The target is an antibiotic biosynthesis monooxygenase from bacteria, and the binder is a 92-residue miniprotein.

Target sequence: MSEPTASSERPAPPVGSVVRLWHGWVETVNKDEYIAYMDRSGMAGYRETPGNRGAYIMSRDHEDGRSTIVTVSYWESFDAIRAFAGDEIDRARFYPEDDQFLVDREWIVTHYTVGA

Starting binder sequence: MKIEPGNYAVYVKGNEVVLADIKTGKPIVFKFKSKKELRAFLKENLKVVQKELLKHSSDEVINAVMKSGLEKEEARKAFRELLMIVNELQRQ

Co-folded model of the target and the binder:
């Protein structure tokens, strides 16, 4: 009996694609507003950049009234990211409105290569 | 020990925290006996350091660090080390 494969039914980034990952933290009461803001600002900017293959915002609520925000974006190459972010690709980029929402933030963006 | 707000490219090289004037690169150097003491100093000054990070583009920072006496790849490494430490301190 063969196991079904979920990947055969939807697109996935090819092996060698780059994933760009960032974490931030907000008060949970502000989460939906911050997500909407990021979606129309930083995430829209990613999606408009040549070589971007998708950009997503995820969240997790904690019992202390804070939420973790994660941005995940997929890129065809490091060169595509450098064209957007310049040579210092690991430096997180912020807009002034981020200061109104973020209680904590990562100052480093991490990058992973898709292996499978 | 306190860092006063200003216009600095902040970086870490060895056991030193350096504040390089963003325009001239003139350094203010804080030397420590260990990475532990260096991290404690940055923790004590974390808000000011984060505020300085938000003021300047990466190009401005790298140029200032180079003017302070580092070659380009050294400057990039020293700035990245600061970012990594700030990132780690944020999560403690």
């Amino acid at each position: 009996m063969s196991e079904p494969t979920a990947s055969s039914e939807r697109p996935a980034p090819p092996v060698g694609s780059v994933v760009r990952l960032w974490h931030g933290w907000v008060e949970t009461v502000n989460k939906d507003e911050y997500i909407a803001y990021m979606d129309r600002s930083g995430m829209a900017g990613y999606r408009e950049t040549p070589g971007n293959r998708g950009a997503y915002i995820m969240s997790r609520d904690h019992e202390d009234g804070r939420s973790t925000i994660v941005t995940v974006s997929y890129w065809e190459s490091f060169d595509a990211i450098r064209a957007f972010a310049g040579d210092e690709i690991d430096r997180a980029r912020f807009y002034p409105e981020d200061d109104q929402f973020l209680v904590d933030r990562e100052w480093i963006v991490t990058h992973y290569t898709v292996g499978a | 020990m306190k860092i006063e707000p200003g216009n600095y490219a902040v970086y870490v090289k060895g056991n030193e925290v350096v504040l390089a004037d963003i325009k001239t690169g003139k350094p203010i150097v804080f030397k420590f006996k260990s990475k532990k003491e260096l991290r404690a100093f940055l923790k004590e000054n974390l808000k000011v350091v984060q505020k300085e990070l938000l003021k300047h583009s990466s190009d401005e920072v790298i140029n200032a660090v180079m003017k302070s006496g580092l070659e380009k790849e050294e400057a990039r490494k020293a700035f990245r080390e600061l970012l990594m430490i700030v990132n780690e301190l944020q999560r403690q």

Every structure and every verdict on binding here comes from computer prediction; nothing was measured in a laboratory.

The first design makes two edits to the starting binder, which serves as the first current lead: S58E + N87V. It is predicted to weaken binding greatly, so the lead stays as it is. In the lead, the binder's Ser58, on helix 2, lies against the target's Glu88 and hydrogen-bonds to the target's Arg91. The binder's Asn87, on helix 3, touches the target's Glu106 and Ile108, and its side chain hydrogen-bonds to the backbone of Trp107 and Ile108. With both edits, the model no longer settles on a reliable placement, so no new contacts can be read. One likely problem is that Glu58 brings a negative charge toward Glu88, which is also negative.

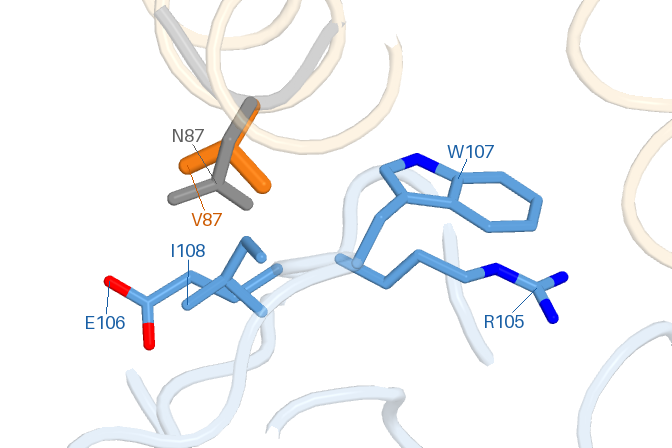
Close-up of N87V laid onto the earlier design's pose, with the old side chain gray, the new one orange, and the target's Arg105, Glu106, Trp107 and Ile108 blue. Here and below, any dashes link polar atoms that lie close in one sampled model; some don't hold up in repeat predictions, and the text doesn't count them.

R76L + Q90M, both on helix 3, are the edits in the second design. Binding is predicted to weaken greatly, and the current lead is kept. The binder's Arg76 forms a salt bridge with the target's Glu88 and hydrogen-bonds to the backbone of the target's Asp87. Gln90 hydrogen-bonds to the target's Asp104 and rests against it. The edited binder has no dependable predicted placement. Leucine and methionine are both nonpolar, so neither side chain can replace the charge pairing or hydrogen bonds of the residue it displaces. Because the edits came together, the loss can't be assigned to one of them.

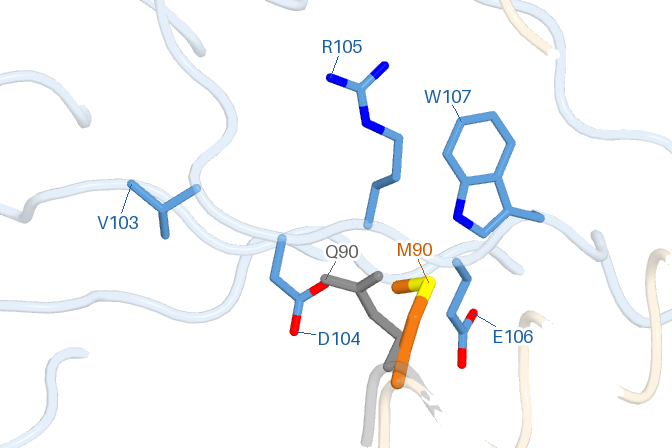
Close-up of Q90M beside the target's Val103, Asp104, Arg105, Glu106 and Trp107.

The third design combines S57M + S58E, at neighboring positions where a loop runs into helix 2. It is predicted to weaken binding by a large margin, and the lead does not change. Ser57 makes only slight contact with the target's Arg91, while Ser58 touches Glu88 and hydrogen-bonds to Arg91. Again the model finds no trustworthy placement. S58E has now appeared in two designs with different partners, and the same explanation fits both: an acid here probably meets repulsion from the target's Glu88.

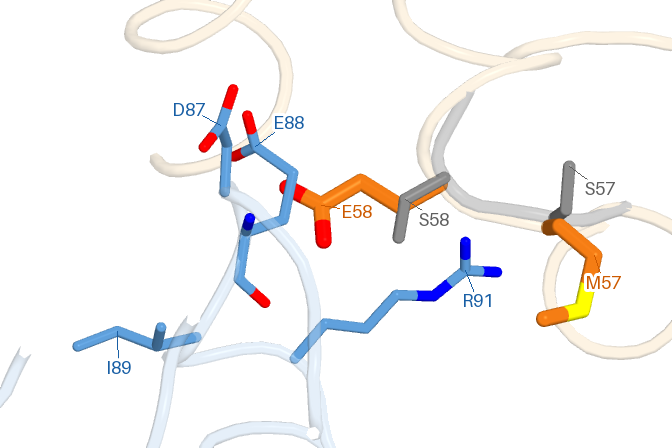
Close-up of S57M and S58E laid onto the earlier design's pose, near the target's Asp87, Glu88, Ile89 and Arg91.

Next comes M84E + N87D, again on helix 3. This design is predicted to weaken binding, though less severely than the others so far, and it is not carried forward. Glu84 still touches the target's Ile108, as Met84 did. Asp87 keeps the hydrogen bonds to the backbone of Trp107 and Ile108 and stays against Glu106, but it trades contact with Ile108 for contact with Trp107. The binder's Gln90 also loses its packing against Asp104. Since most contacts survive, the cost may lie in charge: Asp87 places a negative group beside the target's negative Glu106.

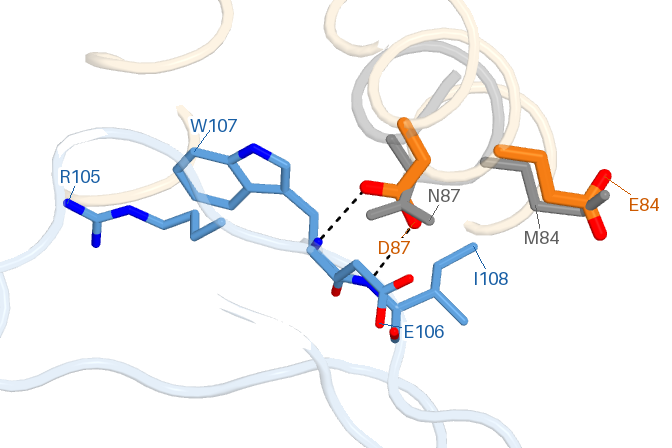
Close-up of M84E and N87D with the target's Arg105, Glu106, Trp107 and Ile108.

The fifth design carries V61I + F79M, on helices 2 and 3. It is predicted to strengthen binding and becomes the current lead. Residue 61 grazes the target's Arg91 both before and after the edit. At position 79, phenylalanine lies against Arg91 alone, whereas methionine reaches both Arg91 and Glu88. The binder's own Arg91 also gains contact with the target's Trp25. Methionine is long and flexible, which may let it cover more of this surface, but the two edits were not tested apart.

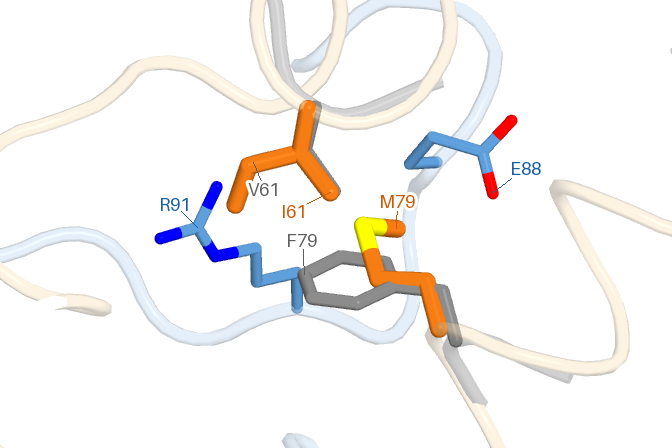
Close-up of V61I and F79M beside the target's Glu88 and Arg91.

Built on that lead, R76H + N87R is predicted to weaken binding greatly, and the lead stands. His76 still touches the target's Glu88 and hydrogen-bonds to it, but the salt bridge is gone, as is the hydrogen bond to the backbone of Asp87. Arg87 touches Ile108 and loses both Asn87's contact with Glu106 and its hydrogen bond to the backbone of Trp107. Elsewhere, the binder's Gln90 loses its hydrogen bond to Trp107 and its packing against Asp104, and the binder's Arg91 leaves Trp25. Histidine is shorter than arginine and often uncharged, so it is probably a weaker partner for Glu88.

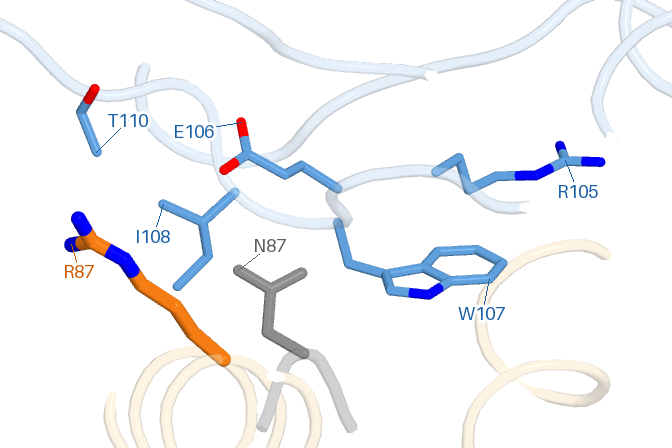
Close-up of N87R with the target's Arg105, Glu106, Trp107, Ile108 and Thr110.

L54K + Q90I edits helix 1 and helix 3 together. The computed result is much weaker binding, and the lead is retained. Leu54 sits against the target's Phe94 and Trp107; Lys54 keeps Trp107, exchanges Phe94 for Asp99, and comes close to Arg105, which has the same charge. Ile90 lies against Trp25 and Asp104 but makes none of Gln90's hydrogen bonds to Asp104, Trp107 and the backbone of Arg105. The binder's Gln50 and Asn87 pick up new hydrogen bonds, evidently not enough to compensate. A plausible reason is that a polar network and a greasy contact are both disturbed at once.

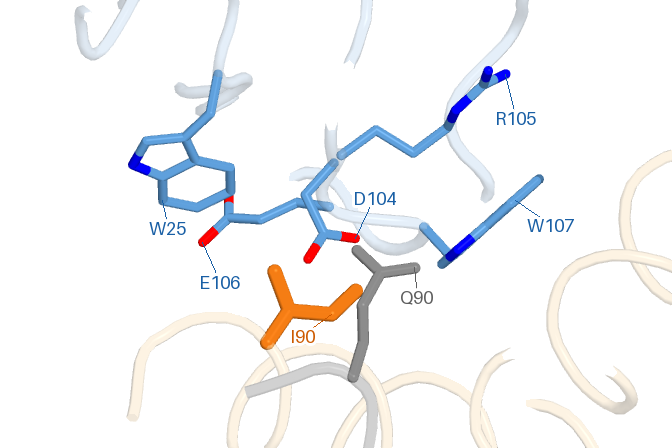
Close-up of Q90I near the target's Trp25, Asp104, Arg105, Glu106 and Trp107.

In the eighth design, R76A + V86F, both edits lie on helix 3. Binding is predicted to weaken greatly, so nothing is carried forward. Arg76 provides the salt bridge to the target's Glu88, and Val86 rests against the target's Trp107. The model offers no reliable placement for the edited binder. Alanine has neither the length nor the charge to pair with Glu88, which probably matters, but the larger phenylalanine at position 86 could share the blame.

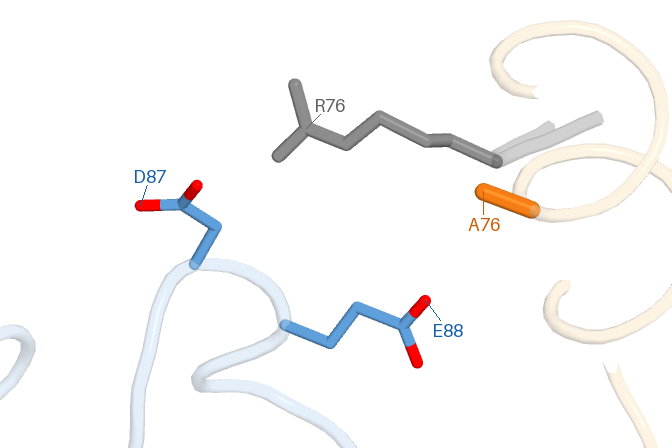
Close-up of R76A with the target's Asp87 and Glu88.

R80M + N87Q, also on helix 3, is predicted to strengthen binding, and this design becomes the current lead. Arg80 has a salt bridge with the target's Asp90; Met80 gives it up but still touches Asp90 and adds contact with Ile108. Gln87 stays against Glu106 and hydrogen-bonds to the backbone of both Trp107 and Ile108, where Asn87 in the previous lead reached only Trp107. The binder's Leu83 gains contact with Trp107, while its Arg91 loses Trp25. Glutamine is asparagine with a slightly longer side chain, which may help it reach both partners. How much each edit contributes is unknown.

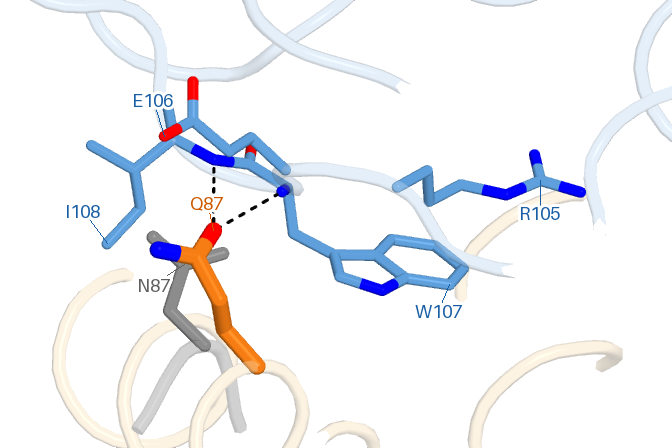
Close-up of N87Q beside the target's Arg105, Glu106, Trp107 and Ile108.

The tenth design, K33S + M84R, is predicted to leave binding about the same, and the current lead is kept. Lys33 is in a loop and has no lasting contact with the target, and neither does Ser33. On helix 3, Met84 lies against the target's Ile108, while Arg84 only grazes it. Losing that contact costs little in the prediction, perhaps because position 84 is at the margin of the interface.

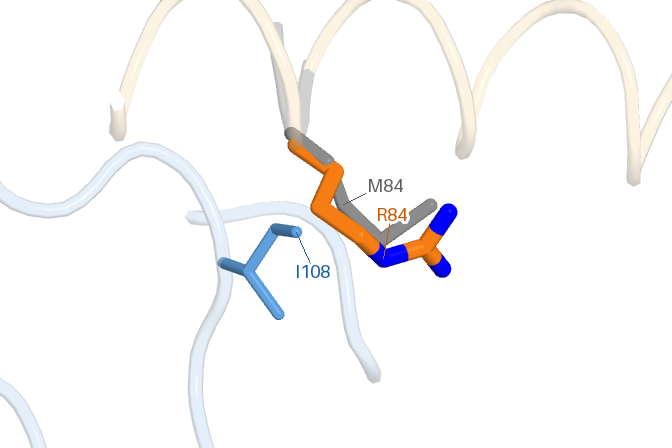
Close-up of M84R with the target's Ile108.

Three edits arrive together in Q50V + L53K + Q90I: two on helix 1 and one on helix 3. They are predicted to weaken binding greatly, and the lead remains. Gln50 and Leu53 both rest against the target's Trp107, and the backbone of Leu53 hydrogen-bonds to Arg91. Gln90 hydrogen-bonds to Asp104, Trp107 and the backbone of Arg105. No dependable placement is predicted for the edited binder. Isoleucine cannot make glutamine's side-chain hydrogen bonds, a likely handicap here as in the earlier design with Q90I, though the other two edits may also do harm.

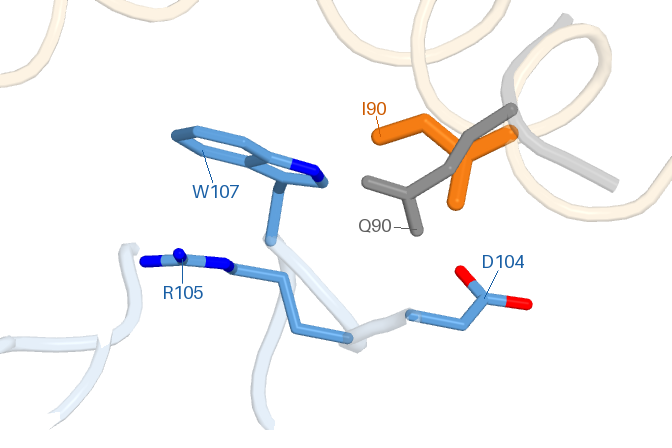
Close-up of Q90I laid onto the earlier design's pose, near the target's Asp104, Arg105 and Trp107.

The twelfth design pairs H56P, in the loop after helix 1, with Q87N, which restores the starting residue on helix 3. H56P + Q87N is predicted to weaken binding by a wide margin, and the lead is unchanged. The backbone of His56 hydrogen-bonds to the target's Arg91; Pro56 has no lasting target contact. Asn87 keeps its hydrogen bond to the backbone of Trp107 but loses the one to Ile108 and the contact with Glu106. The binder's Met79 also leaves Arg91, and its Leu83 leaves Trp107. Proline restricts the backbone, which may be why the loop's hydrogen bond disappears.

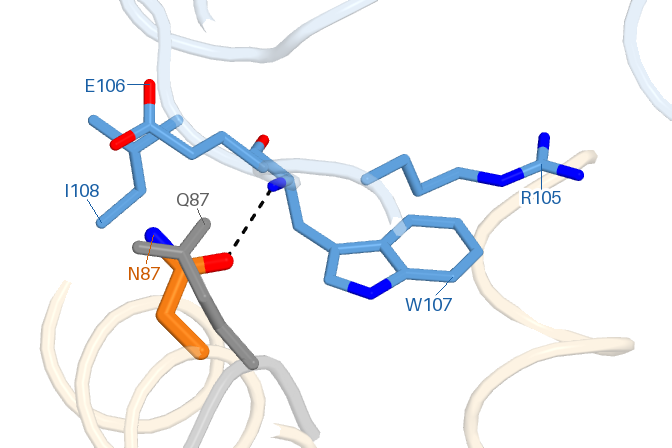
Close-up of Q87N with the target's Arg105, Glu106, Trp107 and Ile108.

M80Q + Q87W changes two helix 3 positions. It is predicted to weaken binding greatly and is set aside. Met80 touches the target's Asp90 and Ile108, and Gln87 lies against Glu106 while hydrogen-bonding to the backbone of Trp107 and Ile108. The model cannot place the edited binder with confidence. Tryptophan is much bulkier than glutamine and may not fit the space, but the loss of nonpolar Met80 may matter too.

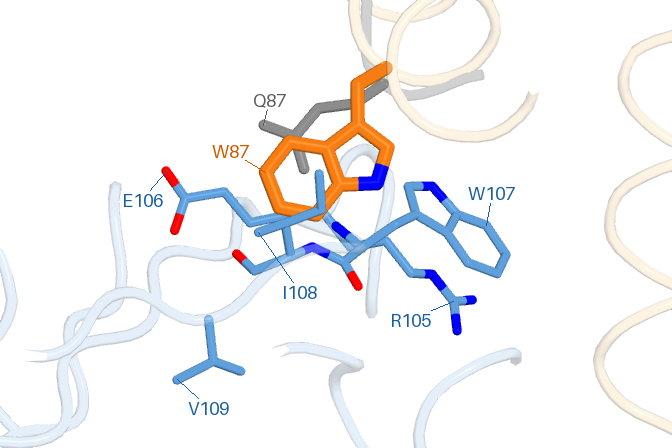
Close-up of Q87W laid onto the earlier design's pose, with the target's Arg105, Glu106, Trp107, Ile108 and Val109.

With I61D + Q87A, on helices 2 and 3, the prediction is again for much weaker binding, and the current lead holds. Asp61 gains a salt bridge with the target's Arg91, which Ile61 merely grazes. In the same model, however, Ser58 loses its hydrogen bond to Arg91, and Ile62 and Met79 both leave Glu88. Ala87 touches only Ile108, without Gln87's hydrogen bonds or its contact with Glu106. Alanine is too short and nonpolar to replace glutamine, so the new salt bridge probably comes at too high a price.

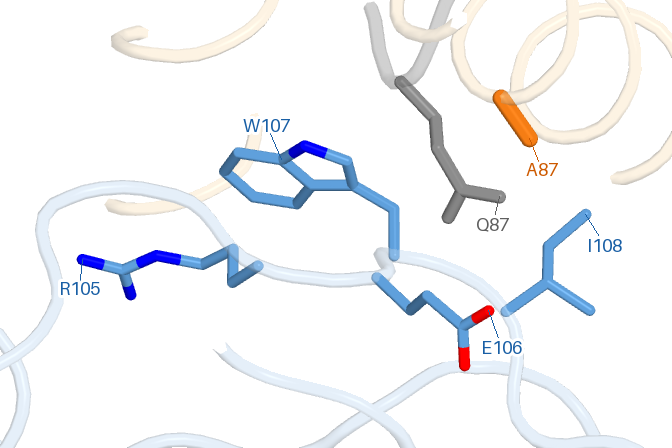
Close-up of Q87A beside the target's Arg105, Glu106, Trp107 and Ile108.

S57N + M79F, the fifteenth design, is predicted to weaken binding, and the lead stays. Residue 57 grazes the target's Arg91 either way. Phe79, the starting residue at that position, touches Arg91 but not Glu88, which Met79 also reaches. Arg76 regains a hydrogen bond to the backbone of Asp87, yet Leu83 loses Trp107. This mirrors the earlier gain with F79M, and methionine's flexibility may again be the difference, although S57N was changed at the same time.

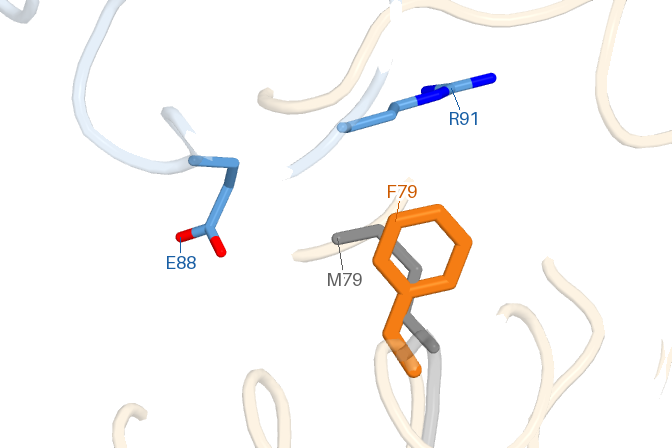
Close-up of M79F with the target's Glu88 and Arg91.

The sixteenth design makes the edits L54W + M79R, on helices 1 and 3. Binding is predicted to weaken greatly, and the lead is kept. Trp54 touches more of the target than Leu54 did, lying against Leu102, Val103, Asp104, Arg105 and Trp107, but it loses Phe94. Gln50 leaves Trp107, and the backbone hydrogen bonds from Leu53 and His56 to Arg91 vanish. Arg79 sits against the target's Arg91, where two positive charges are likely to repel.

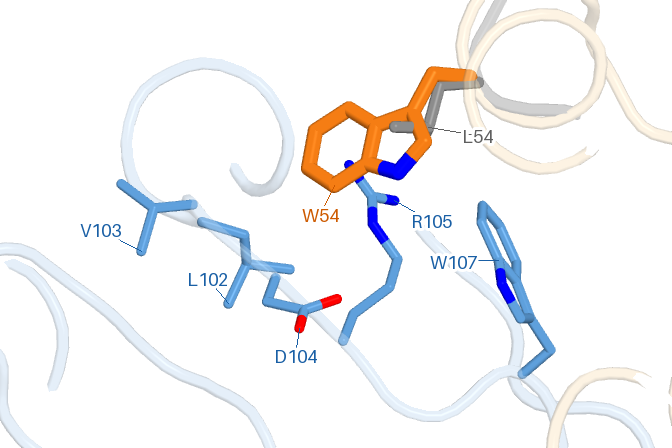
Close-up of L54W, with the old binder laid onto the new pose, near the target's Leu102, Val103, Asp104, Arg105 and Trp107.

L82I + M84R + R91S makes three helix 3 edits. It is predicted to strengthen binding and becomes the current lead. Residue 82 has no lasting target contact before or after. Arg84 only grazes the target's Ile108, which Met84 had rested against. The binder's Arg91 had a salt bridge with the target's Glu106, but Ser91 makes no steady contact, and Gln90 loses its hydrogen bond to Asp104. The listed contacts therefore don't explain the gain. M84R made little difference alongside K33S, so the benefit may come from L82I, R91S or the combination.

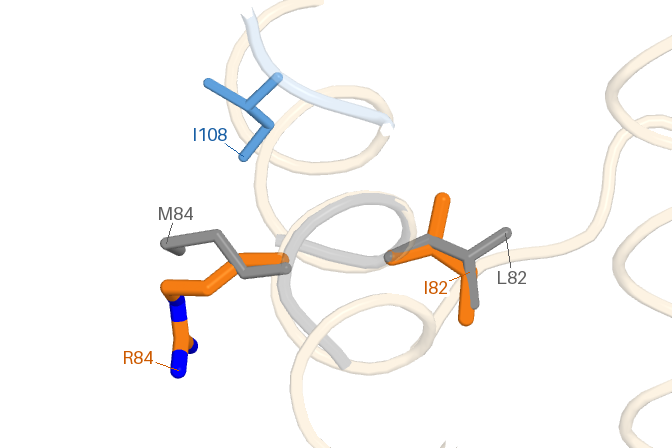
Close-up of L82I and M84R with the target's Ile108.

This is the best design overall, predicted to bind far more strongly than the starting binder. It carries V61I, F79M, R80M, L82I, M84R, N87Q and R91S.

Final binder sequence: MKIEPGNYAVYVKGNEVVLADIKTGKPIVFKFKSKKELRAFLKENLKVVQKELLKHSSDEIINAVMKSGLEKEEARKAMMEILRIVQELQSQ

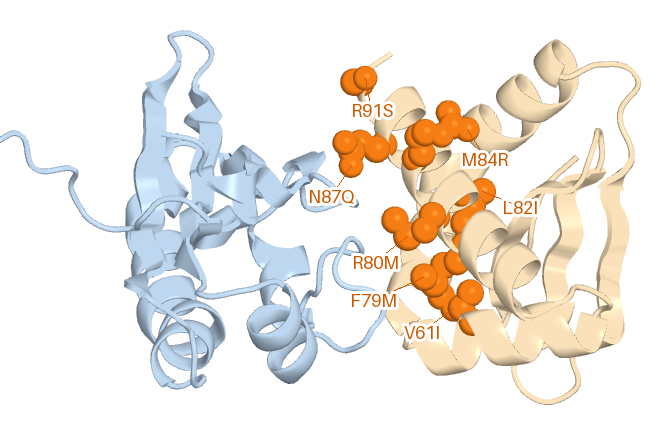
The whole final complex, with the target pale blue, the binder pale orange, and the side chains that differ from the start shown as orange spheres.

For this target, the predictions favor a binder that surrounds Trp107 with fitted nonpolar side chains and meets the nearby polar groups precisely. On helix 1, Leu53 and Leu54 rest against Trp107. Both replacements at position 54, lysine and tryptophan, came with large predicted losses, so neither added charge nor added bulk looks promising there.

On helix 3, position 76 appears to need arginine to pair with Glu88: leucine, histidine and alanine all appeared in much weaker designs. Position 87 favors a neutral, polar side chain of glutamine's length, able to reach the backbone of Trp107 and Ile108. Valine, alanine, tryptophan, arginine and aspartate all appeared in weaker designs, as did a return to asparagine. Position 90 favors glutamine for its hydrogen bonds, since methionine and isoleucine never accompanied a gain. Methionine suits positions 79 and 80, where flexible, nonpolar contact seems to be worth more than the original phenylalanine or even a salt bridge to Asp90.

Near Glu88 and Arg91, the predictions favor keeping the small serine at 58 and avoiding an acid there, an arginine at 79, or a proline at 56. Position 84 is more tolerant: arginine is acceptable, while glutamate appeared only in a weaker design. Nearly all these edits were tested in company, so each lesson about a single position is a reasonable lead, not an isolated effect. The broader lesson is that a new contact helps only if the established ones survive: Asp61 gained a salt bridge and Trp54 gained surface, yet both belonged to designs predicted to bind much more weakly.